A protein surface built largely of β-strands poses two chemical problems at once. Its exposed backbone needs hydrogen-bond partners at the right spacing, while its side chains, some greasy and some charged, need neighbors of matching shape and polarity. The site considered here, a set of strands with adjoining helices and loops, belongs to an FMN-binding negative transcriptional regulator from Sphingomonadales.

The target sequence is: MRFHLARANPVAKQMEGRVALASFAGADAYISPDWYGSDDQVPTWNYVTAQARGLVTRLSQDDLAAQLDDLSAEHEARLLPKRPWTRAKMSPGLFDGMLKAIAGFEMTVESLIATRKLGQNKGASDLDGAIAALRESGRADMADLMDGTR

The starting design, a minibinder of 74 residues, is: MFDARGVWIGPLDDDPPGRVPGRYAIEFPDPRSVALQLLDPRGRVLYELRLERDPDSRDDDQMVFTRPRYTRFS

Computed backbone of the complex, before any changes:
């Protein structure tokens, strides 16, 4: 997993050569008791999180530049059909100067703990009702997760 | 989802974590696997880290995974 931090960030000074923990917040959704197929249900939040663990190493300048190109391309893709900006538009030496202000890292993940509440203990009609309601409300992310438990 | 979701990273010791920007998904492609996916703004997967469930992991609410495998999508 690749990331970058400002060199002034205190965490950036502490990361190289250490085992780190990366915490991911995945999907979360309120589940209305009205969506279940049975009575006497209560409201809850369904969620998934993950904690990945591994060694952090420093990226080379070339690998950091590649990471920044991927990041800018990601953001520029939101602005289509505008022609995407690339660092080719920058004055000579400006990009290299900006690289000196940041530090690039890679975490080599060795293990992961996932924690989830997805209604795994609900009956089929309750899951069907909640999954259908989530899809209709634009929460296919949570609906797919719940569907995958059965 | 960037504002409510992200990656917090820091050393295992007592140092405070920092936030890394990005859009990520956590998926369970099959009963024995987890996938961490970096997404583009349109929700397409750019990179995937997949791990297999540890043989000793038995809790369905808290699952342990090992043996990472990386895939880059273009």
């Amino acid at each position: 997993m690749r990331f970058h931090l400002a060199r002034a960030n205190p965490v950036a000074k502490q990361m190289e050569g250490r085992v780190a923990l990366a915490s991911f917040a995945g999907a979360d959704a309120y589940i209305s008791p009205d969506w279940y197929g049975s009575d006497d249900q209560v409201p809850t939040w369904n969620y998934v999180t993950a904690q990945a663990r591994g060694l952090v190493t420093r990226l080379s300048q070339d690998d950091l530049a590649a990471q920044l190109d991927d990041l800018s391309a990601e953001h520029e893709a939101r602005l289509l059909p505008k022609r995407p900006w690339t660092r080719a538009k920058m004055s000579p030496g400006l990009f290299d100067g900006m690289l000196k202000a940041i530090a690039g890292f890679e975490m080599t993940v060795e293990s992961l703990i996932a924690t989830r509440k997805l209604g795994q203990n609900k009956g089929a009609s309750d899951l069907d009702g909640a999954i259908a309601a989530l899809r209709e409300s634009g929460r296919a992310d949570m609906a797919d997760l719940m569907d995958g438990t059965r | 989802m960037f504002d409510a979701r992200g990656v917090w990273i820091g050393p295992l010791d007592d140092d405070p974590p920092g936030r890394v920007p990005g859009r990520y998904a956590i998926e369970f492609p099959d009963p024995r696997s987890v996938a961490l996916q970096l997404l583009d703004p349109r929700g397409r997967v750019l990179y995937e880290l997949r791990l297999e469930r540890d043989p000793d992991s038995r809790d369905d609410d808290q699952m342990v995974f090992t043996r990472p495998r990386y895939t880059r999508f273009s």

Every structure and change in binding described here is a computer model's estimate, not a measurement. Each variant carries three swaps and is compared with the reference, the best design up to that point. Residues belong to the binder unless identified as the target's.

Introducing alanine in place of Leu12, leucine in place of Pro16 and valine in place of Thr66 is predicted to lower binding. Leu12, in a loop after the first strand, makes a backbone hydrogen bond to target Val19 and rests against that residue and target Leu21. Alanine keeps the bond but exchanges the Leu21 contact for one with target Ala20. Leu16 and Val66 only graze the target. Lost hydrophobic contact may contribute, but the swaps cannot be separated.

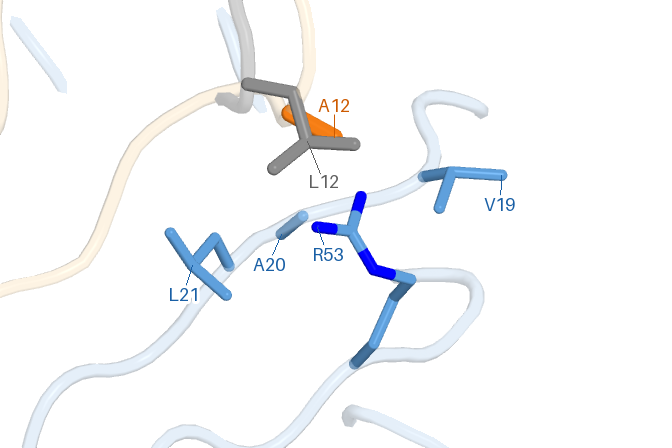
Alanine in place of Leu12 near target Val19, Ala20, Leu21 and Arg53, with the old side chain gray, the new one orange and target residues blue. Only one of the repeated predictions is pictured each time, with dashes for its possible hydrogen bonds; the text goes by what most predictions agree on, which may be fewer bonds.

With valine in place of Phe2, phenylalanine in place of Leu36 and asparagine in place of Asp60, the computed verdict is severely detrimental. The model finds no reliable placement for the binder. In the reference, Phe2 has no stable contact, Leu36 lies against target Phe24, and the loop residue Asp60 forms a salt bridge with target Arg116. Neutral asparagine cannot supply that charge, and a ring at position 36 may crowd its neighbors.

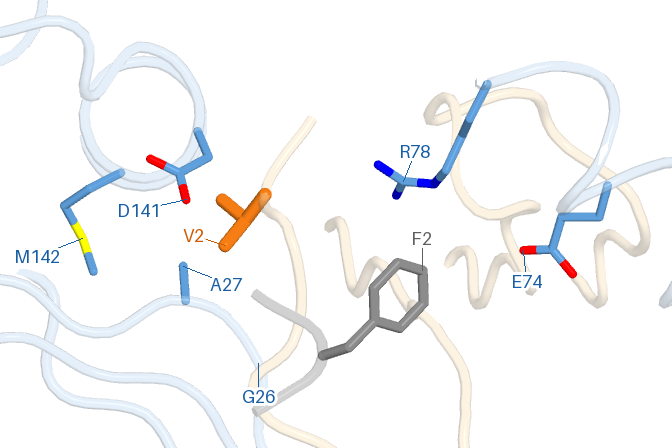
Valine in place of Phe2, overlaid on the reference pose near target Gly26, Ala27, Glu74 and Arg78.

For valine in place of Gly6, isoleucine in place of Pro16 and serine in place of Gln62, the prediction is weaker binding. Val6 settles against target Phe24, which glycine only skims, while Ile16 finds no partner and Ser62 largely gives up glutamine's contact with target Ile113. The binder moves, and Ile26 in the third strand leaves target Gly26, Val48 and Thr49. The local gain seems to come at the expense of the wider fit.

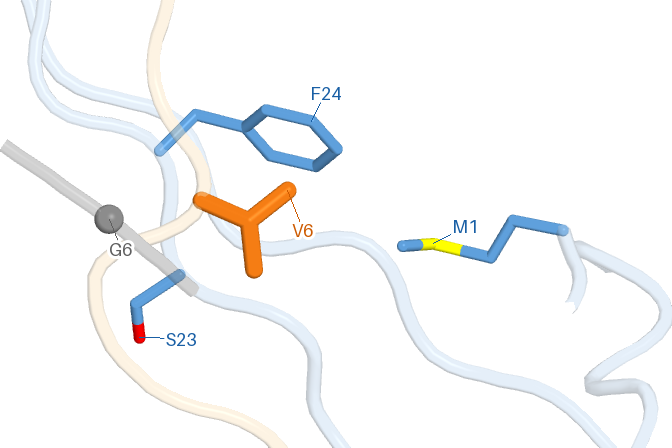
Valine in place of Gly6 beside target Met1, Ser23 and Phe24.

Placing asparagine at Arg19, phenylalanine at Asp61 and leucine at Phe65 greatly destabilizes the modelled complex, leaving no dependable pose. Arg19 is peripheral, but Asp61 and Phe65 make backbone hydrogen bonds to target Arg116 and Leu112, respectively. Asp61 also bonds to target Gln120, and the Phe65 ring covers target Leu112 and Ala114. The variant thus alters both a polar anchor and a hydrophobic one, and either could matter.

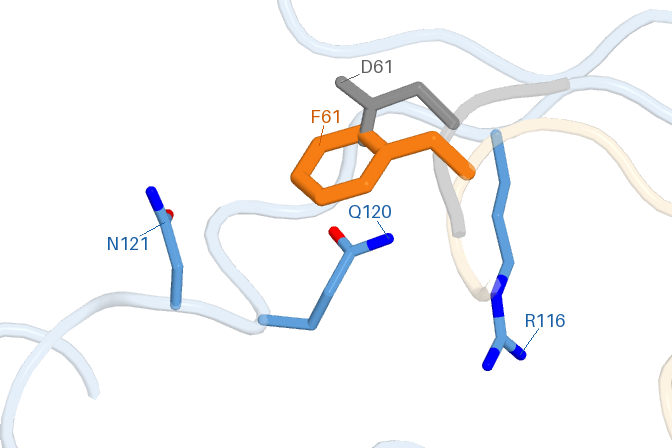
Phenylalanine in place of Asp61 near target Arg116, Gln120 and Asn121.

The variant with aspartate in place of Leu12, phenylalanine in place of Tyr47 and glutamate in place of Leu51 is expected to bind far worse. It too lacks a credible pose. Tyr47 has no regular partner, whereas Leu12 meets target Val19 and Leu21, and Leu51, in the fifth strand, meets target Ser111 and Leu112. Carboxylates are costly to strip of water, and these largely nonpolar patches probably offer little in return.

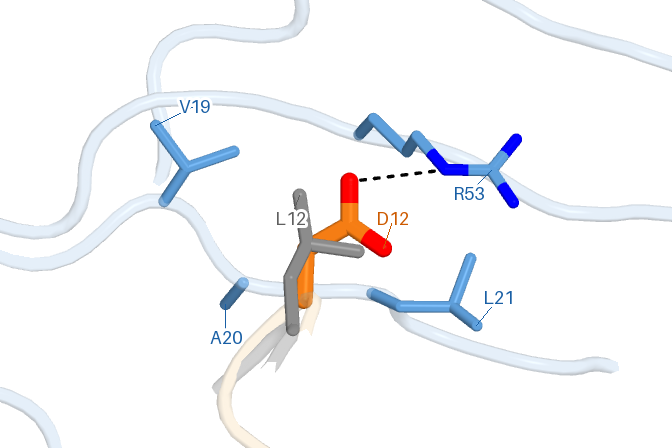
Aspartate in place of Leu12 among target Val19, Ala20, Leu21 and Arg53.

Introducing glutamine in place of Arg5, isoleucine in place of Val20 and arginine in place of Leu49 lowers predicted binding sharply. Position 5 stays out of contact. Ile20 touches target Met1 and Ala22 instead of Phe3, and Arg49 replaces leucine's nonpolar contact with target Val109 by a hydrogen bond to its backbone. The binder slips, again pulling Ile26 from target Gly26, Val48 and Thr49. New contacts from Phe2 and Ala4 apparently do not compensate.

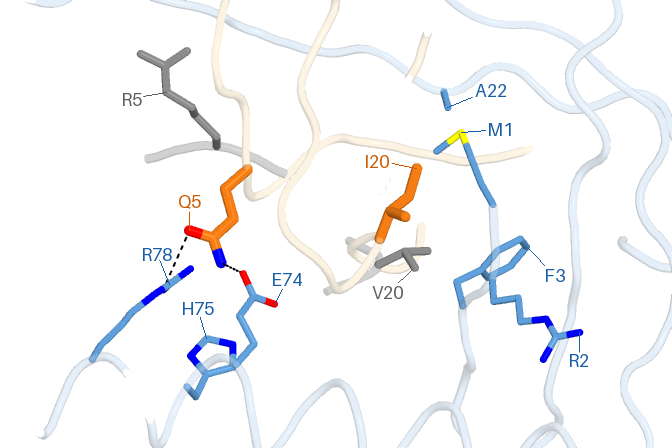
Glutamine in place of Arg5 and isoleucine in place of Val20, with the reference laid onto the new pose, near target Met1, Phe3, Ala22 and Glu74.

With isoleucine in place of Arg5, alanine in place of Gly6 and histidine in place of Tyr70, the modelled effect is detrimental. Ile5 gains a backbone bond to target Ala25 and Ala6 leans on target Phe24, but His70 loses tyrosine's hydrogen bond to the backbone of target Val109. Ile26 sheds the same three contacts as before. Both variants that give position 6 a side chain shift the binder, suggesting that glycine suits this loop, although such shifts also occur with glycine intact.

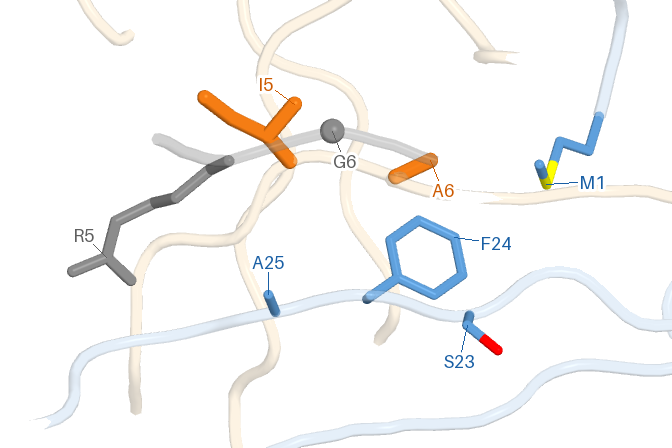
Isoleucine in place of Arg5 and alanine in place of Gly6, with the reference laid onto the new pose, near target Ser23, Phe24 and Ala25.

For tryptophan in place of Asp60, glutamine in place of Phe65 and tryptophan in place of Tyr70, the forecast is much weaker binding. No convincing pose emerges. The swaps remove the charge facing target Arg116, the ring over target Leu112 and Ala114, and the tyrosine near target Val109. Positions 60 and 65 have each now changed in two variants that lose their pose, which implicates them without proving either responsible.

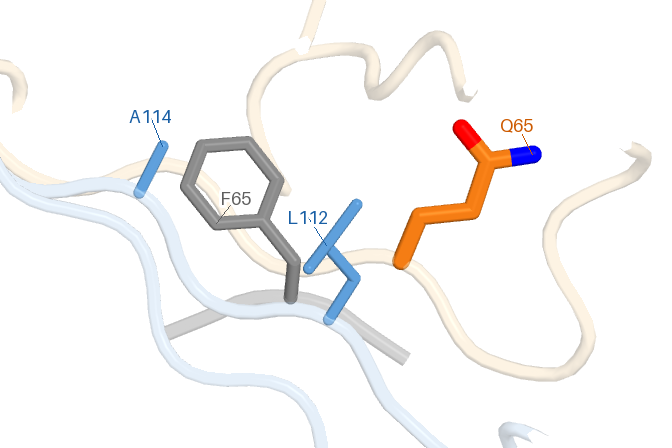
Glutamine in place of Phe65 beside target Leu112 and Ala114.

Exchanging Ile26 for valine, Glu27 for methionine and Leu49 for arginine destabilizes the predicted complex. Ile26 spans target Phe24, Gly26, Val48, Thr49 and Ala50; valine, one carbon smaller, retains only Ala50. Met27 has no lasting contact, and Arg49 again bonds to the backbone of target Val109. As the binder shifts, Phe28 loses target Val48, Arg116 and Leu145. Underfilling this patch is a plausible cause, but Arg49 accompanies an earlier shift as well.

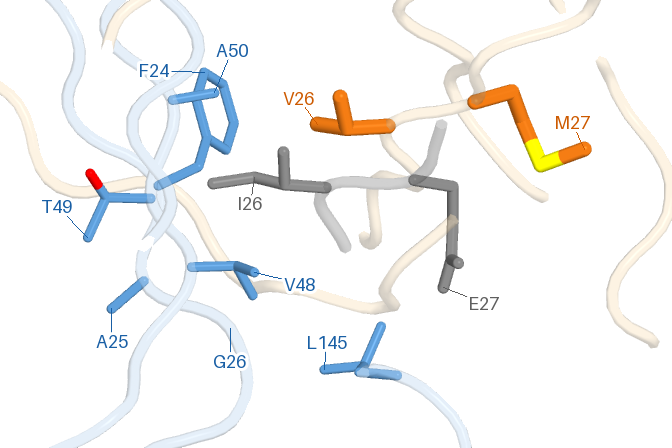
Valine in place of Ile26 and methionine in place of Glu27 near target Phe24, Val48, Thr49, Ala50 and Leu145.

The variant with alanine in place of Leu12, leucine in place of Glu27 and methionine in place of Tyr70 shows no clear gain or loss in predicted binding, and the reference stands. Ala12 keeps its backbone bond and contact with target Val19 but loses target Leu21. Leu27, like glutamate, merely brushes target Leu145, and Met70 drops the bond to target Val109. Neither Leu12 nor Tyr70 therefore looks indispensable, and Ala12 alone may not explain the first variant's decline.

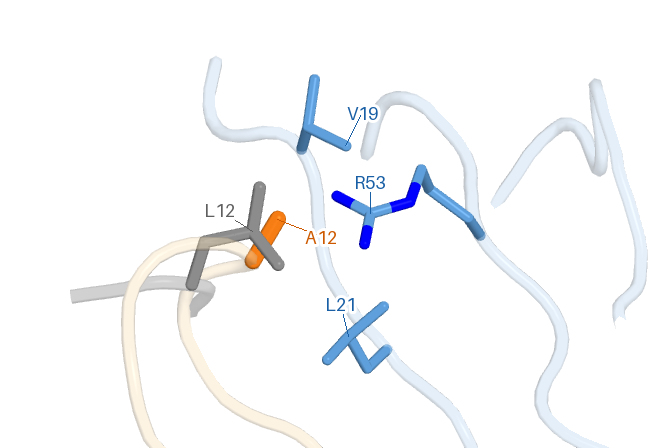
Alanine in place of Leu12 near target Val19, Leu21 and Arg53.

Introducing tyrosine in place of Asp13, methionine in place of Val34 and lysine in place of Pro68 is expected to lower binding greatly. The loop residue Asp13 forms a salt bridge with target Arg18, whereas tyrosine finds no partner. Met34 preserves valine's contact with target Leu112, and Lys68 loses proline's faint touch on target Val109 and Glu110. The binder also moves. The broken ion pair is the most visible loss, though removing proline may loosen its loop too.

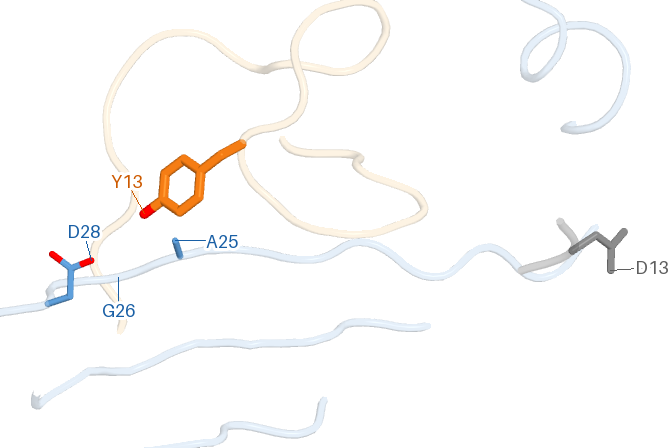
Tyrosine in place of Asp13, with the reference laid onto the new pose, near target Ala25, Gly26 and Asp28.

With glutamine in place of Trp8, alanine in place of Gly18 and arginine in place of Gln62, the computed verdict is beneficial, and this variant becomes the reference. Gln8 keeps the backbone bond to target Ser23, which evidently does not require tryptophan, and Arg62 keeps the contact with target Ile113. The clearest change is in the second strand, where Gly18 scarcely reaches target Val11 but alanine nestles against both Val11 and target Leu5. Its methyl group plausibly fills a small hydrophobic gap, although the credit belongs to the set.

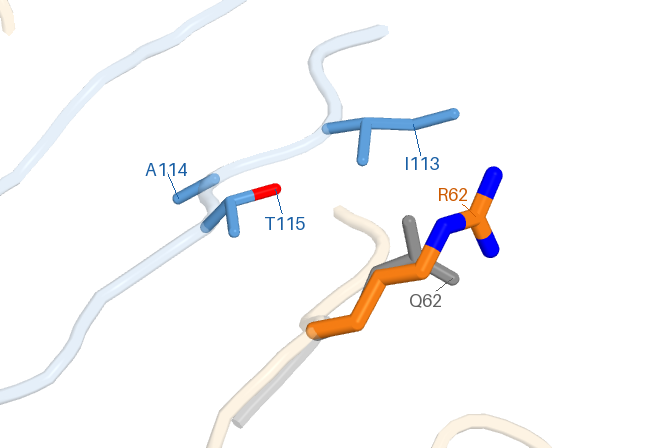
Arginine in place of Gln62 beside target Ile113, Ala114 and Thr115.

For leucine in place of Pro16, phenylalanine in place of Leu51 and glutamate in place of Asp61, the predicted result is worse. Leu16 remains marginal near target Val11, and Glu61 keeps the backbone bond to target Arg116. Phe51 holds target Leu112 but trades Ser111 for Val109, while Val34 loses its own contact with Leu112. These modest rearrangements offer no clear explanation. All three variants that replace Pro16 fare worse, so its rigidity may be useful.

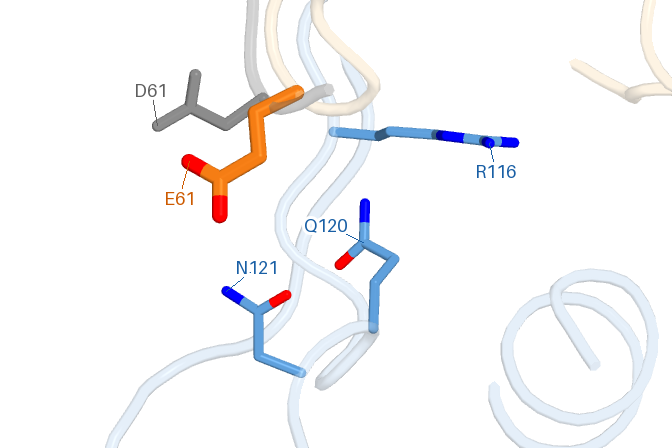
Glutamate in place of Asp61 near target Arg116, Gln120 and Asn121.

Putting asparagine in place of Leu36 and lysines in place of Leu46 and Met63 strongly destabilizes the computed complex, which has no trustworthy pose. In the reference, Leu36 contacts target Phe24, Leu46 lies against target Glu74, and Met63 bonds to the backbone of target Ala114 while lying along target Arg116. Asparagine is a poor substitute beside an aromatic ring, and Lys63 may repel the arginine. Lys46 could in principle pair with the glutamate, but any benefit is hidden.

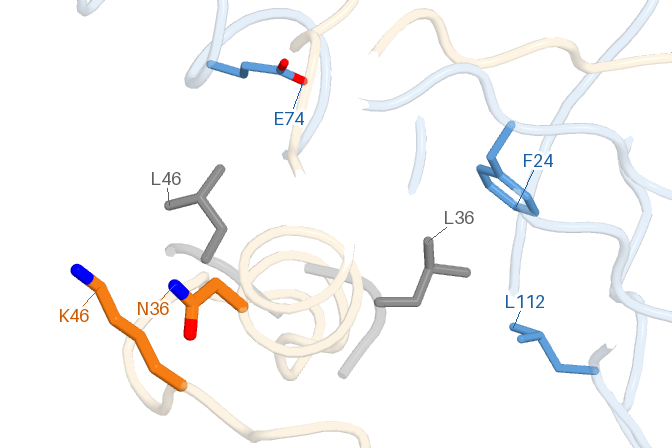
Asparagine in place of Leu36 and lysine in place of Leu46, overlaid on the reference pose near target Phe24, Glu74 and Leu112.

The variant with arginine in place of each of Pro17, Leu38 and Leu46 is predicted to bind better and is kept as the new reference. Leu38 has no steady partner and Leu46 simply rests against target Glu74, a helix residue. From adjacent strands, Arg38 and Arg46 both form salt bridges with that glutamate, and Arg46 also preserves the close packing. Arg17 only skims target Val11 and Leu21. Charge complementarity at Glu74 is the likeliest source of the gain.

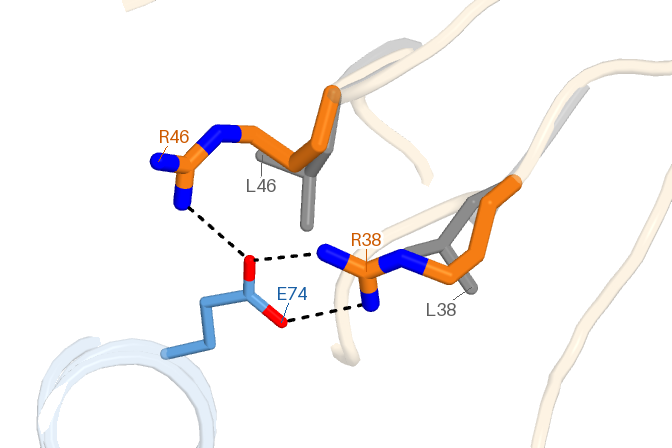
Arginines in place of Leu38 and Leu46 beside target Glu74.

Introducing tyrosine in place of Arg17, glutamate in place of Arg46 and alanine in place of Val64 lowers modelled binding. Positions 17 and 64 are marginal before and after. Glu46 loses both the salt bridge and the packing with target Glu74, and Asp40 loses contact with it too, despite a new salt bridge between Arg5 and target Asp28. Repulsion between like charges would fit this result and supports the proposed role of Arg46.

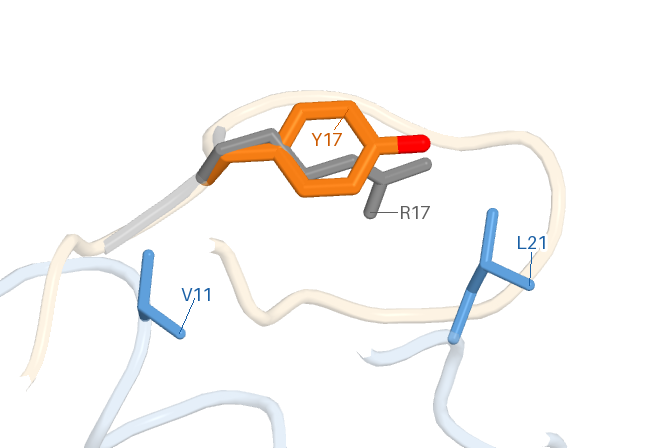
Tyrosine in place of Arg17 near target Val11 and Leu21.

The best design overall carries Gln8, Ala18 and Arg62 together with Arg17, Arg38 and Arg46. It is predicted to bind far better than the starting design, and its interface is modelled with confidence.

The final sequence is: MFDARGVQIGPLDDDPRARVPGRYAIEFPDPRSVALQRLDPRGRVRYELRLERDPDSRDDDRMVFTRPRYTRFS

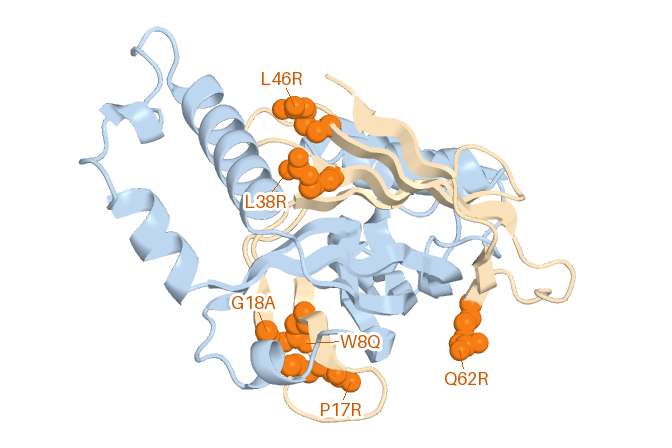
The final complex, with the target pale blue, the binder pale orange and the side chains that differ from the start as orange spheres.

The predictions favor a binder that pairs with two target strands. Residues 8, 10 and 12 bond to the backbone of target Ser23, Leu21 and Val19, and residues 61, 63 and 65 to that of target Arg116, Ala114 and Leu112. Between these edges, well-fitted hydrophobic side chains carry the interface: Ile26 and Phe28 around target Val48, Leu36 on target Phe24, Leu49 on target Val109, Leu51 by target Leu112 and Phe65 on target Ala114. Small residues appear to suit positions 6 and 18, glycine and alanine respectively.

Around this core, the favored charges are arginines at 38 and 46 for target Glu74, aspartate at 60 for target Arg116, and an acidic loop residue for target Arg18, a role filled by Asp13 initially and Asp14 in the final model. Because no swap is tested alone, these preferences remain inferences. The predictions argue against polar or charged groups on the hydrophobic patches, like charges facing each other, and added contacts that pull Ile26 out of its seat.